Our target is an ASCH domain-containing protein from Eubacteriales. The site we care about is a set of strands and their neighbouring loops, including the end of the chain, and the binder is a nanobody.

Here is the target sequence: MLHEMRLKPDPFEGIEAGKKKIEFRLWDEKRRLIKPGDKILFTNTDTGQNILTYVVDIHKADSFVQLKEVLVKKNLIEENDFEPSTMLKYYSSEEEKEYGVVGVEIALLSD

And here is the starting nanobody: QVQLVESGGGLVQPGRSLRLSCAASGYALRKYLIAWYRQAPGKQRELVASILNKSLIEYADSVKGRFTISRDNGKNTVYLQMNSLKPEDTAVYYCNVGVGFYWGQGTQVTVSS

Backbone model:
């Protein structure tokens, strides 16, 4: 299945460079459709550029703080790769509690 | 500054072919999903074909086997080869770059005896 997502330039460039391997979102109705082996088309919100990725795995947790702890223990991210408080720019604490959270593990699908 | 030029439309008889071109200056098309849409009078704009790379090429069911989308990165151009044209293919064809980010002005394709 192909999913479409938008990203601001910094995280988009992180995927392009092979540095960003986890995309963080709420585990909402749209994200609950994403499964390992699916594709995600990302669009850069400033330039309109696109990157195609595939879903390696899905990592769920009750909060971004817990998700970070799990991913660091799995050596999928480092402590400085993700600051959970930054997600308050996009999601409220109430939404986080209602839906739970997800780290979508991705890899580039280039030519 | 983004500039996008569509060409290749025209009036043709059923069964004939046309090749549409979507050429860009000021940016590299290879970094974008490129799509052809069409809109017939009184109808909603519909996707015809899209291309990002070899892993993402899609066609509308109505054009599969007749139309081919391709790109030439050396010319910074994407093509729509339209074979076996039918009157039902009559529409204005639009090039779209970046999932709605840039649109061409459209080129008319008319298939009529």
């Amino acid at each position: 299945m192909l999913h479409e997502m938008r990203l601001k330039p910094d995280p988009f460039e992180g995927i392009e460079a092979g540095k960003k391997k986890i995309e963080f979102r709420l585990w909402d109705e749209k994200r609950r459709l994403i499964k390992p082996g699916d594709k995600i088309l990302f669009t850069n919100t400033d330039t309109g550029q696109n990157i195609l990725t595939y879903v390696v795995d899905i990592h769920k947790a009750d909060s971004f703080v817990q998700l970070k702890e799990v991913l660091v223990k799995k050596n999928l991210i480092e402590e400085n790769d993700f600051e959970p408080s930054t997600m308050l720019k996009y999601y409220s604490s109430e939404e986080e509690k209602e839906y739970g959270v997800v780290g979508v593990e991705i890899a580039l699908l280039s030519d | 500054q983004v500039q996008l030029v569509e060409s290749g439309g025209g009036l043709v008889q059923p069964g004939r072919s046309l090749r549409l071109s979507c050429a860009a200056s000021g940016y590299a098309l290879r970094k974008y999903l490129i799509a052809w849409y069409r809109q017939a009078p009184g109808k909603q704009r519909e996707l015809v074909a899209s291309i990002l790379n070899k892993s993402l090429i899609e066609y509308a069911d109505s054009v599969k086997g007749r139309f081919t989308i391709s790109r030439d990165n050396g010319k910074n151009t994407v093509y729509l080869q339209m074979n076996s044209l039918k009157p039902e293919d009559t529409a204005v064809y639009y090039c779209n770059v970046g999932v709605g980010f840039y649109w061409g002005q459209g080129t008319q394709v008319t298939v009529s005896s």

Numbering runs sequentially along each chain, without an antibody scheme. Every structure and binding effect here comes from computation, not experiment. We build each variant on the best design so far, which we call the baseline.

We begin with K31→T, L52→F and N53→V. In CDR1, K31 rests on target Q49. In CDR2, the binder's L52 meets target N50 and L52, and N53 meets target D111. Flag on this trio: predicted affinity is about the same. T31 hydrogen-bonds to target Q49 and F52 adds target L41 and I51, but the extra contacts bring no clear benefit, so we keep the starting design.

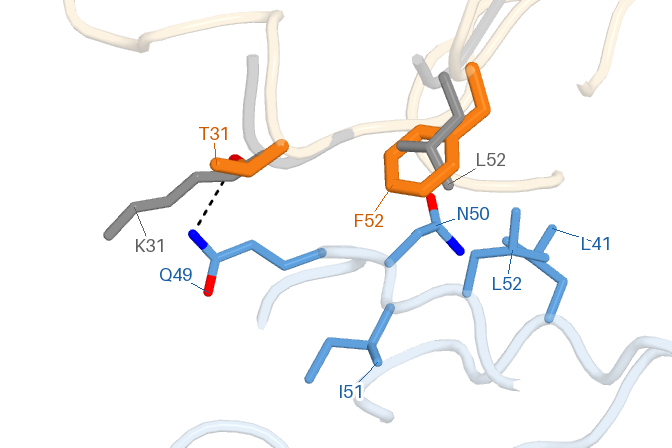
L52→F and K31→T beside target L41 and Q49 through L52, with old side chains gray, new ones orange and target residues blue. The close-ups each come from a single predicted structure, whose polar contacts are dashed; the text counts only contacts that most of the models share.

Next come K31→R, N53→S and L56→V. The first two positions touch target Q49 and D111, while L56 sits among target L2, L41 and L52. Note that these changes are expected to weaken the complex greatly. No reliable pose emerges. Valine may be too short for that leucine patch, though we can't separate the three changes.

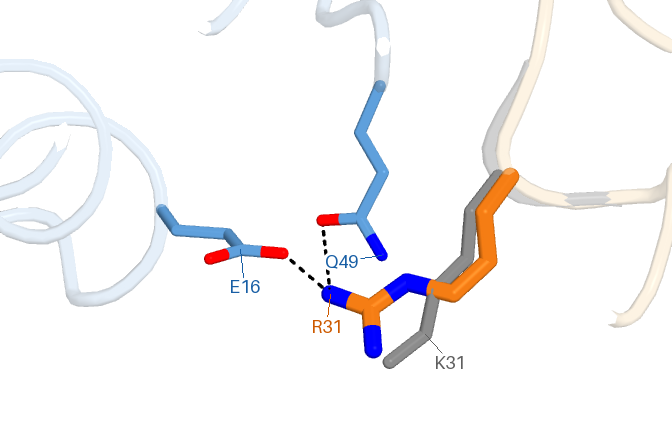
K31→R with target E16 and Q49.

Now we pair L52→F with S55→Q. The leucine touches target N50 and L52; the serine lies against target L109 and has a backbone hydrogen bond with target K39. Binding-wise, this variant is predicted to be improved, and it becomes the baseline. F52 adds target I51, and Q55 keeps the serine's contacts. Larger side chains may fit this surface more closely, but either change could be responsible.

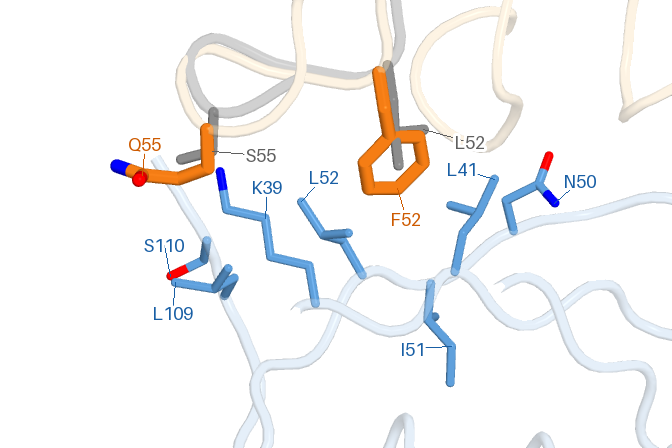
S55→Q and L52→F near target K39, N50, I51, L52 and L109.

Consider K31→Q, L33→V and N53→M. K31 touches target Q49, L33 contacts target L41 and N50, and N53 meets target D111 and hydrogen-bonds to the backbone of target L109. Within the binder, these changes decrease modelled affinity. M53 lies against target L52, S110 and D111 but lacks that hydrogen bond, and the binder's K54 and Q55 lose contacts. Perhaps methionine displaces the loop.

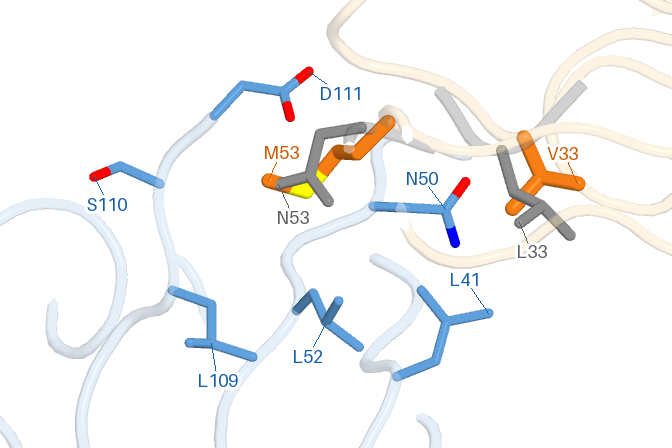
N53→M and L33→V with target L41, N50, L52 and L109 through D111.

Take K31→W, Y32→H and F52→L. K31 meets target Q49, Y32 covers target G48 and Q49 and hydrogen-bonds to the backbone of target T47, and F52 spans target N50 through L52. Flag on this set: a large predicted affinity loss. The binder cannot be placed with confidence. Leucine already served at position 52 in the starting design, so suspicion falls mainly on the CDR1 changes.

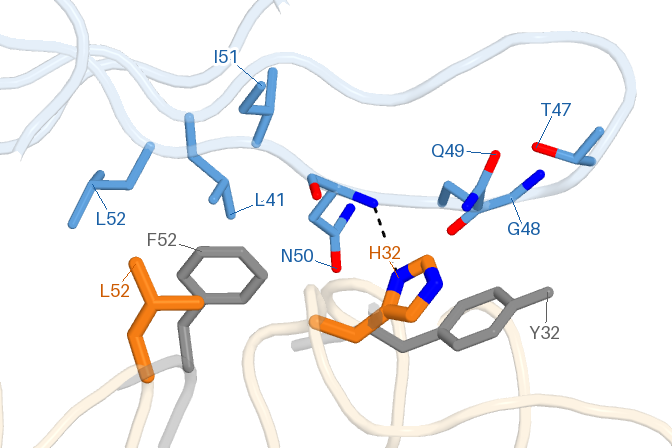
Y32→H and F52→L beside target T47 through L52.

We turn to A28→D, K54→R and E58→M. A28 has no lasting contact, K54 lies against target D111 with a backbone hydrogen bond, and E58 only grazes target L2. This combination is expected to strengthen the complex, and we carry all three changes forward. R54 adds a salt bridge to target D111, M58 settles against target L2, and D28 stays out of steady contact. Both charge pairing and a greasier neighbour for the leucine plausibly help.

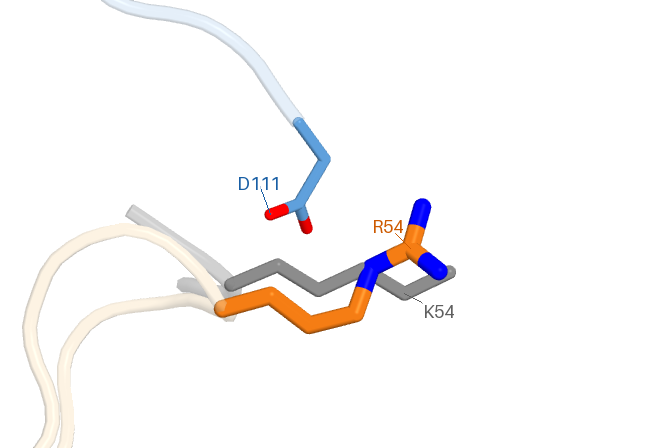
K54→R with target D111.

What about K31→N with R54→V? The lysine rests on target Q49, and the arginine pairs with target D111. In binding terms, the variant is predicted to be impaired. N31 preserves the lysine's contacts, while V54 loses hold of the target, making the missing arginine the likelier cause.

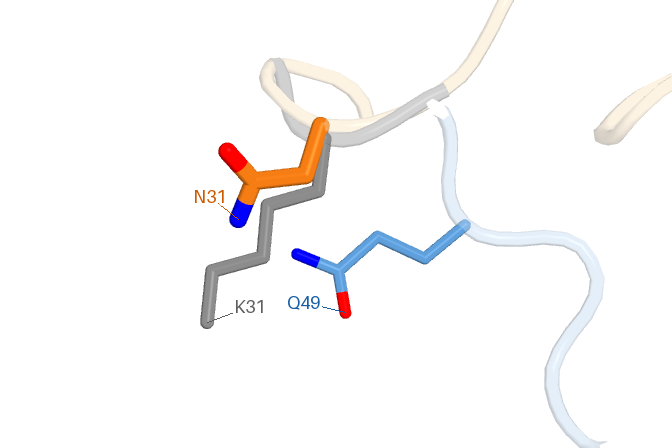
K31→N beside target Q49.

Now try Y32→W and F101→I. Y32 covers target G48 and Q49, and F101, in CDR3, lies across target T43 and the loop from T45 to G48. Note that we expect a much weaker complex. W32 adds contact with target T47, but I101 only brushes target G48. A branched side chain probably can't replace the broad face of that ring, although tryptophan may have its own cost.

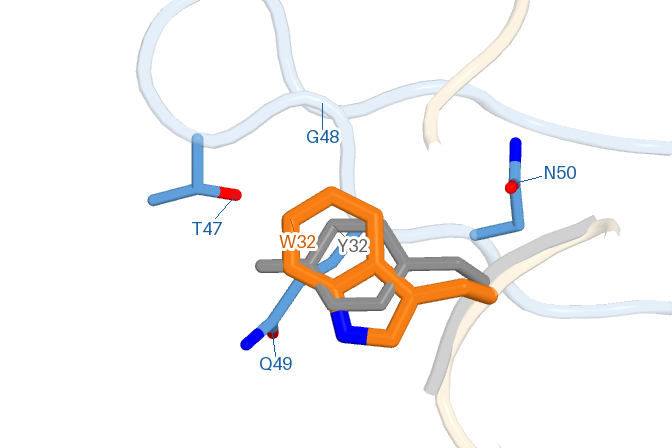
Y32→W with target T47 through N50.

Our next variant has Y32→V, R54→Y and L56→E. Y32 touches target G48 and Q49, R54 pairs with target D111, and L56 occupies the target's leucine patch. Together, these changes sharply decrease the binder's computed affinity. We get no dependable pose. Burying a charge among leucines is probably costly, as losing the ring at 32 and the salt bridge may be.

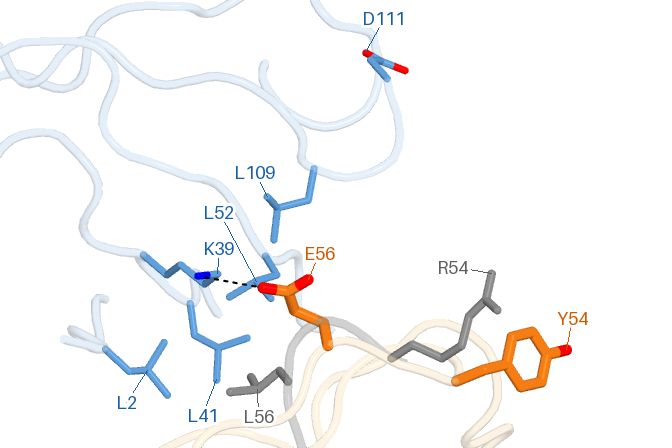
L56→E and R54→Y near target L2, L41, L52 and D111.

Then there are K31→D, N53→Y and F101→L. The old residues meet target Q49, target D111, and target T43 with its adjoining loop, respectively. The flag here is a large predicted loss of affinity. With three parts of the interface altered and no trustworthy pose, we can't assign the blame.

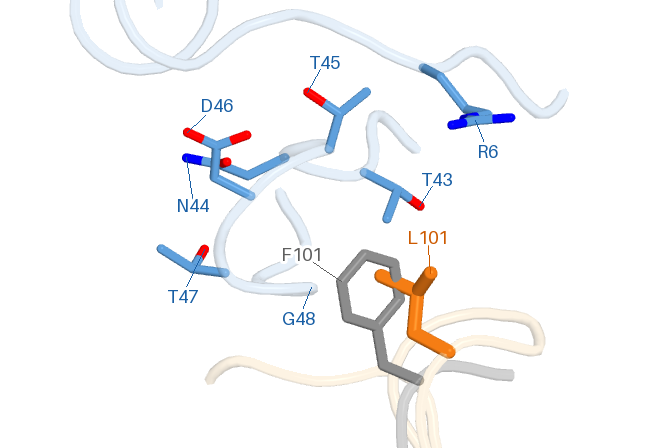
F101→L beside target T43 through G48.

Let's look at R54→A, Q55→S and V99→T. R54 pairs with target D111, Q55 contacts target K39 and L109, and V99 skims target E4, R6, L41, T43 and N50. Binding-wise, the modelled variant is impaired. S55 keeps the glutamine's contacts and T99 remains peripheral, but A54 hardly reaches target D111. Again, losing arginine looks like the main cost.

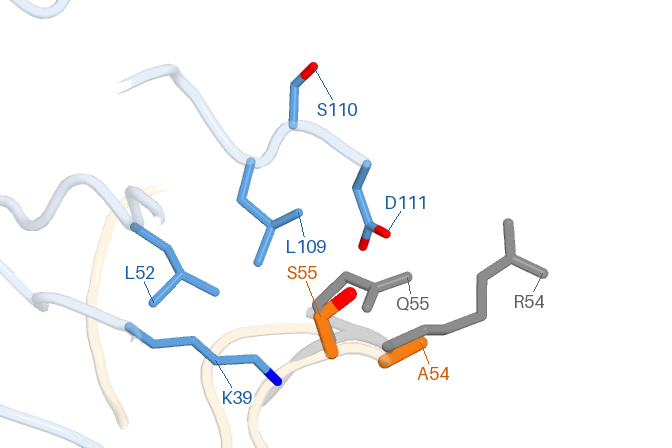
Q55→S and R54→A with target K39, L109 and D111.

Now we make L33→F and G98→A. L33 touches target L41 and has a backbone hydrogen bond with target N50; G98 grazes target T43, G48 and N50. Within the binder, this pair greatly decreases predicted affinity. F33 adds packing against target N50 and A98 against target G48, yet the binder's F101 loses target T45 and T47. Extra bulk may be pushing CDR3 off the target loop.

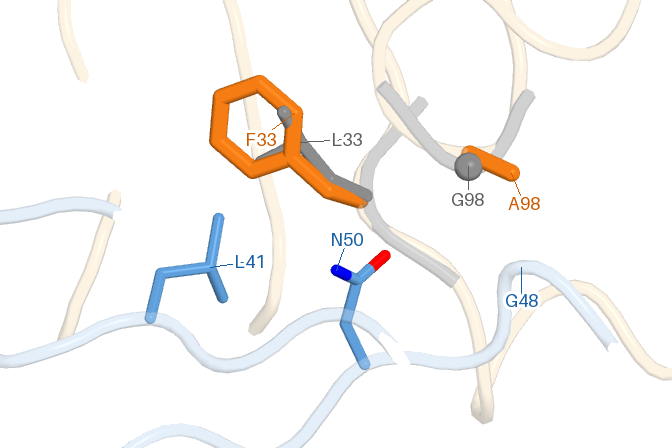
L33→F and G98→A near target L41, G48 and N50.

Consider R54→E, F101→L and Y102→D. R54 pairs with target D111, F101 covers the target loop, and Y102 just brushes target T47. Flag on these changes: a predicted affinity loss. E54 and D102 make no lasting contact, and L101 retains only target G48. Repulsion between E54 and target D111, and poorer coverage of the loop, could both contribute.

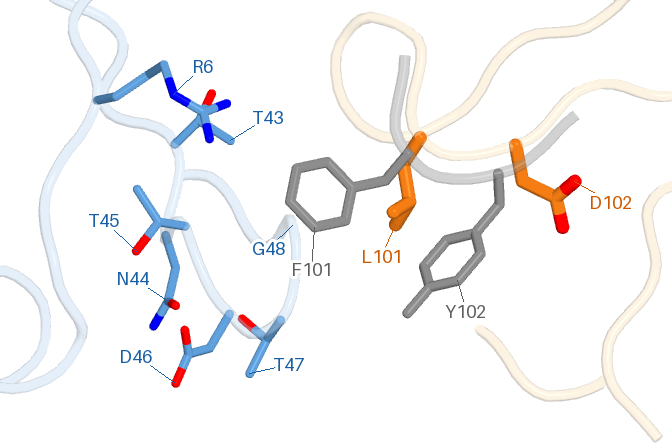
F101→L and Y102→D with target T43 through G48.

Next are Q55→I, F101→Q and Y102→Q. Q55 contacts target K39 and L109, F101 spans the target loop, and Y102 grazes target T47. Note that this set is expected to weaken the complex. I55 touches target L52 and L109 but drops the hydrogen bond with target K39, and Q101 scarcely meets the loop. Those losses seem to outweigh gains elsewhere, including a salt bridge from binder R71 to target D111.

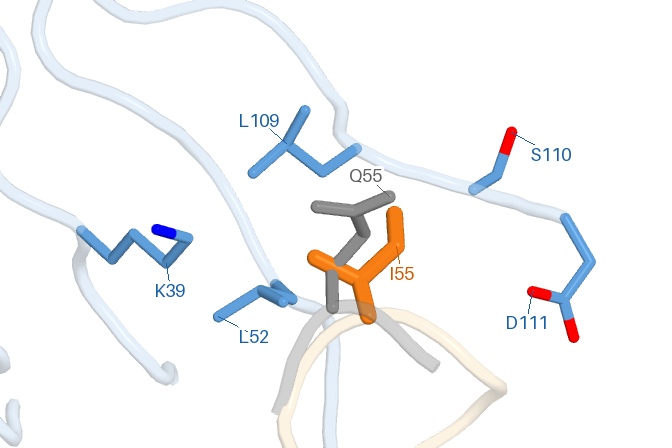
Q55→I beside target K39, L52 and L109.

Take Y32→P with F52→M. The tyrosine rests on target G48 and Q49, the phenylalanine on target N50 and L52. As for binding, the variant is predicted to be severely impaired. Its pose is uncertain. Both rings are gone, and proline may distort the backbone between binder residues 31 and 33, which both hydrogen-bond to target N50.

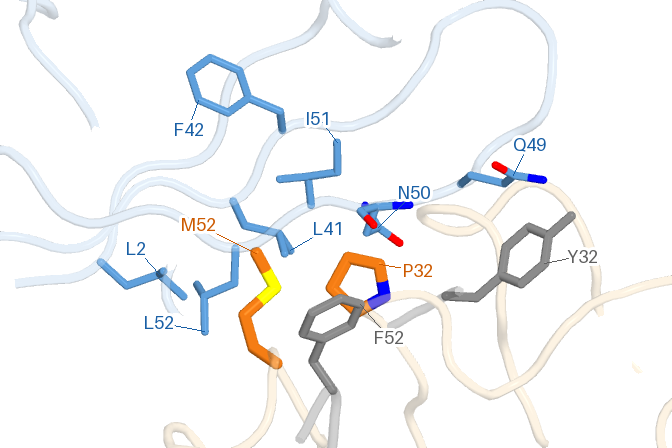
F52→M and Y32→P, laid onto the earlier design's pose, near target L41 and Q49 through L52.

We move to Y32→L, N53→V and F101→Y. Y32 meets target G48 and Q49, N53 meets target D111, and F101 covers the target loop. These changes greatly decrease the binder's modelled affinity. There is no convincing pose to inspect. Every variant replacing Y32 has fared badly, which points to that tyrosine, though it has never been changed alone.

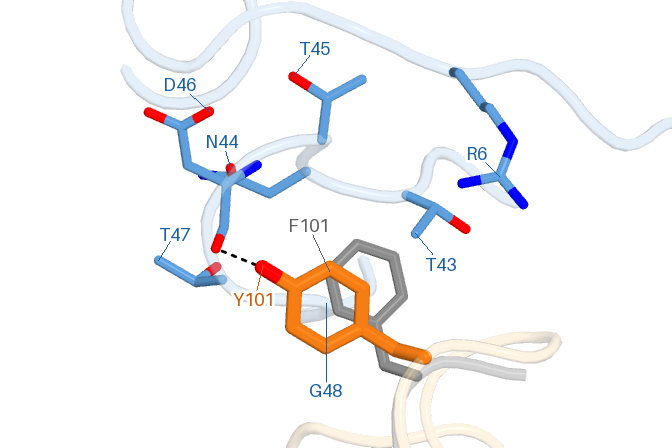
F101→Y with target T43 through G48.

Now we combine I34→T, F101→Y and Y102→N. I34 has no steady contact, F101 lies across target T43 and T45 through G48, and Y102 skims target T47. Flag on this combination: a predicted affinity gain, so it becomes the baseline. Y101 covers target D46 through G48 and hydrogen-bonds to the backbone of target D46, while Y32 regains its bond to the backbone of target T47. Neither T34 nor N102 holds the target, so the added hydroxyl is a plausible cause, though indirect effects remain possible.

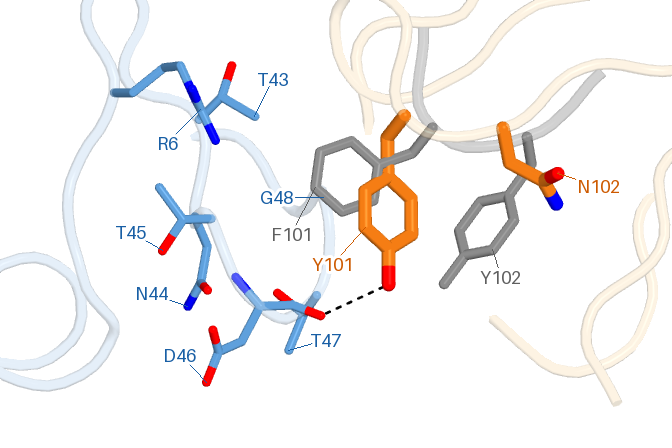
F101→Y and Y102→N beside target T43 through G48.

Let's try L33→Y and L56→M. L33 contacts target L41 and N50, and L56 sits among target L2, L41 and L52. Note that this pair is expected to weaken the complex greatly. Both new residues keep those partners, so the contacts don't explain the result. Crowding is one guess, since the variant with phenylalanine at 33 also fares poorly.

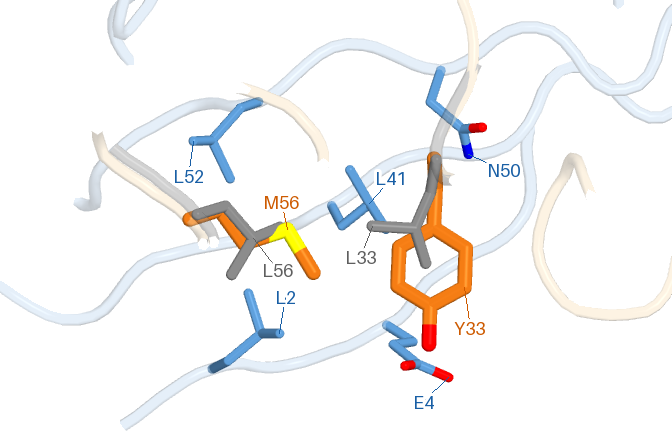
L56→M and L33→Y with target L2, L41, N50 and L52.

Our best design therefore carries A28→D, I34→T, L52→F, K54→R, S55→Q, E58→M, F101→Y and Y102→N, and it is predicted to bind far better than the start.

Here is its sequence: QVQLVESGGGLVQPGRSLRLSCAASGYDLRKYLTAWYRQAPGKQRELVASIFNRQLIMYADSVKGRFTISRDNGKNTVYLQMNSLKPEDTAVYYCNVGVGYNWGQGTQVTVSS

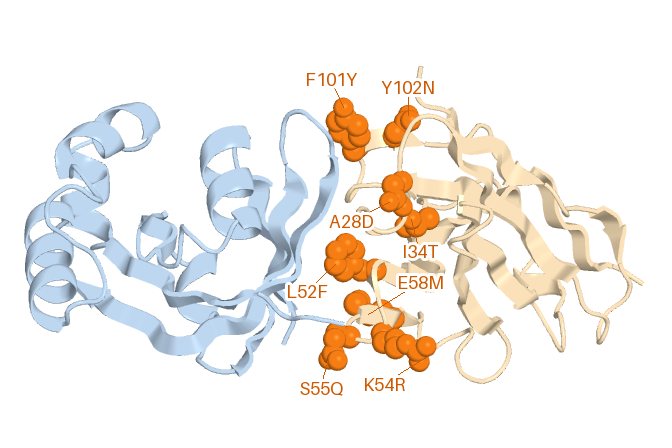
The whole final complex, with the target pale blue, the binder pale orange and side chains that differ from the start as orange spheres.

So what does this target want? Our changes come in groups, so preferences at single positions are inferences. In CDR1, the predictions favor keeping the backbone hydrogen bonds from binder positions 31 and 33 to target N50, with tyrosine at 32 over target T47 through Q49 and leucine at 33 against target L41.

In CDR2, they favor hydrophobic side chains on the target strands: phenylalanine at 52, leucine at 56 and perhaps methionine at 58. Near the end of the target chain they favor asparagine at 53, arginine at 54, and a polar residue at 55 that keeps the bond with target K39. The arginine still contacts target D111 in the final model, although the salt bridge is no longer seen. In CDR3, they favor an aromatic ring at 101, with tyrosine offering a hydrogen bond to the target loop.

The predictions argue against replacing binder Y32, adding bulk at 33 and 98, putting acids at 54 or 56, shortening those two side chains, or giving up the ring at 101. More contacts alone are no guarantee of better predicted binding, especially when they come at a neighbour's expense.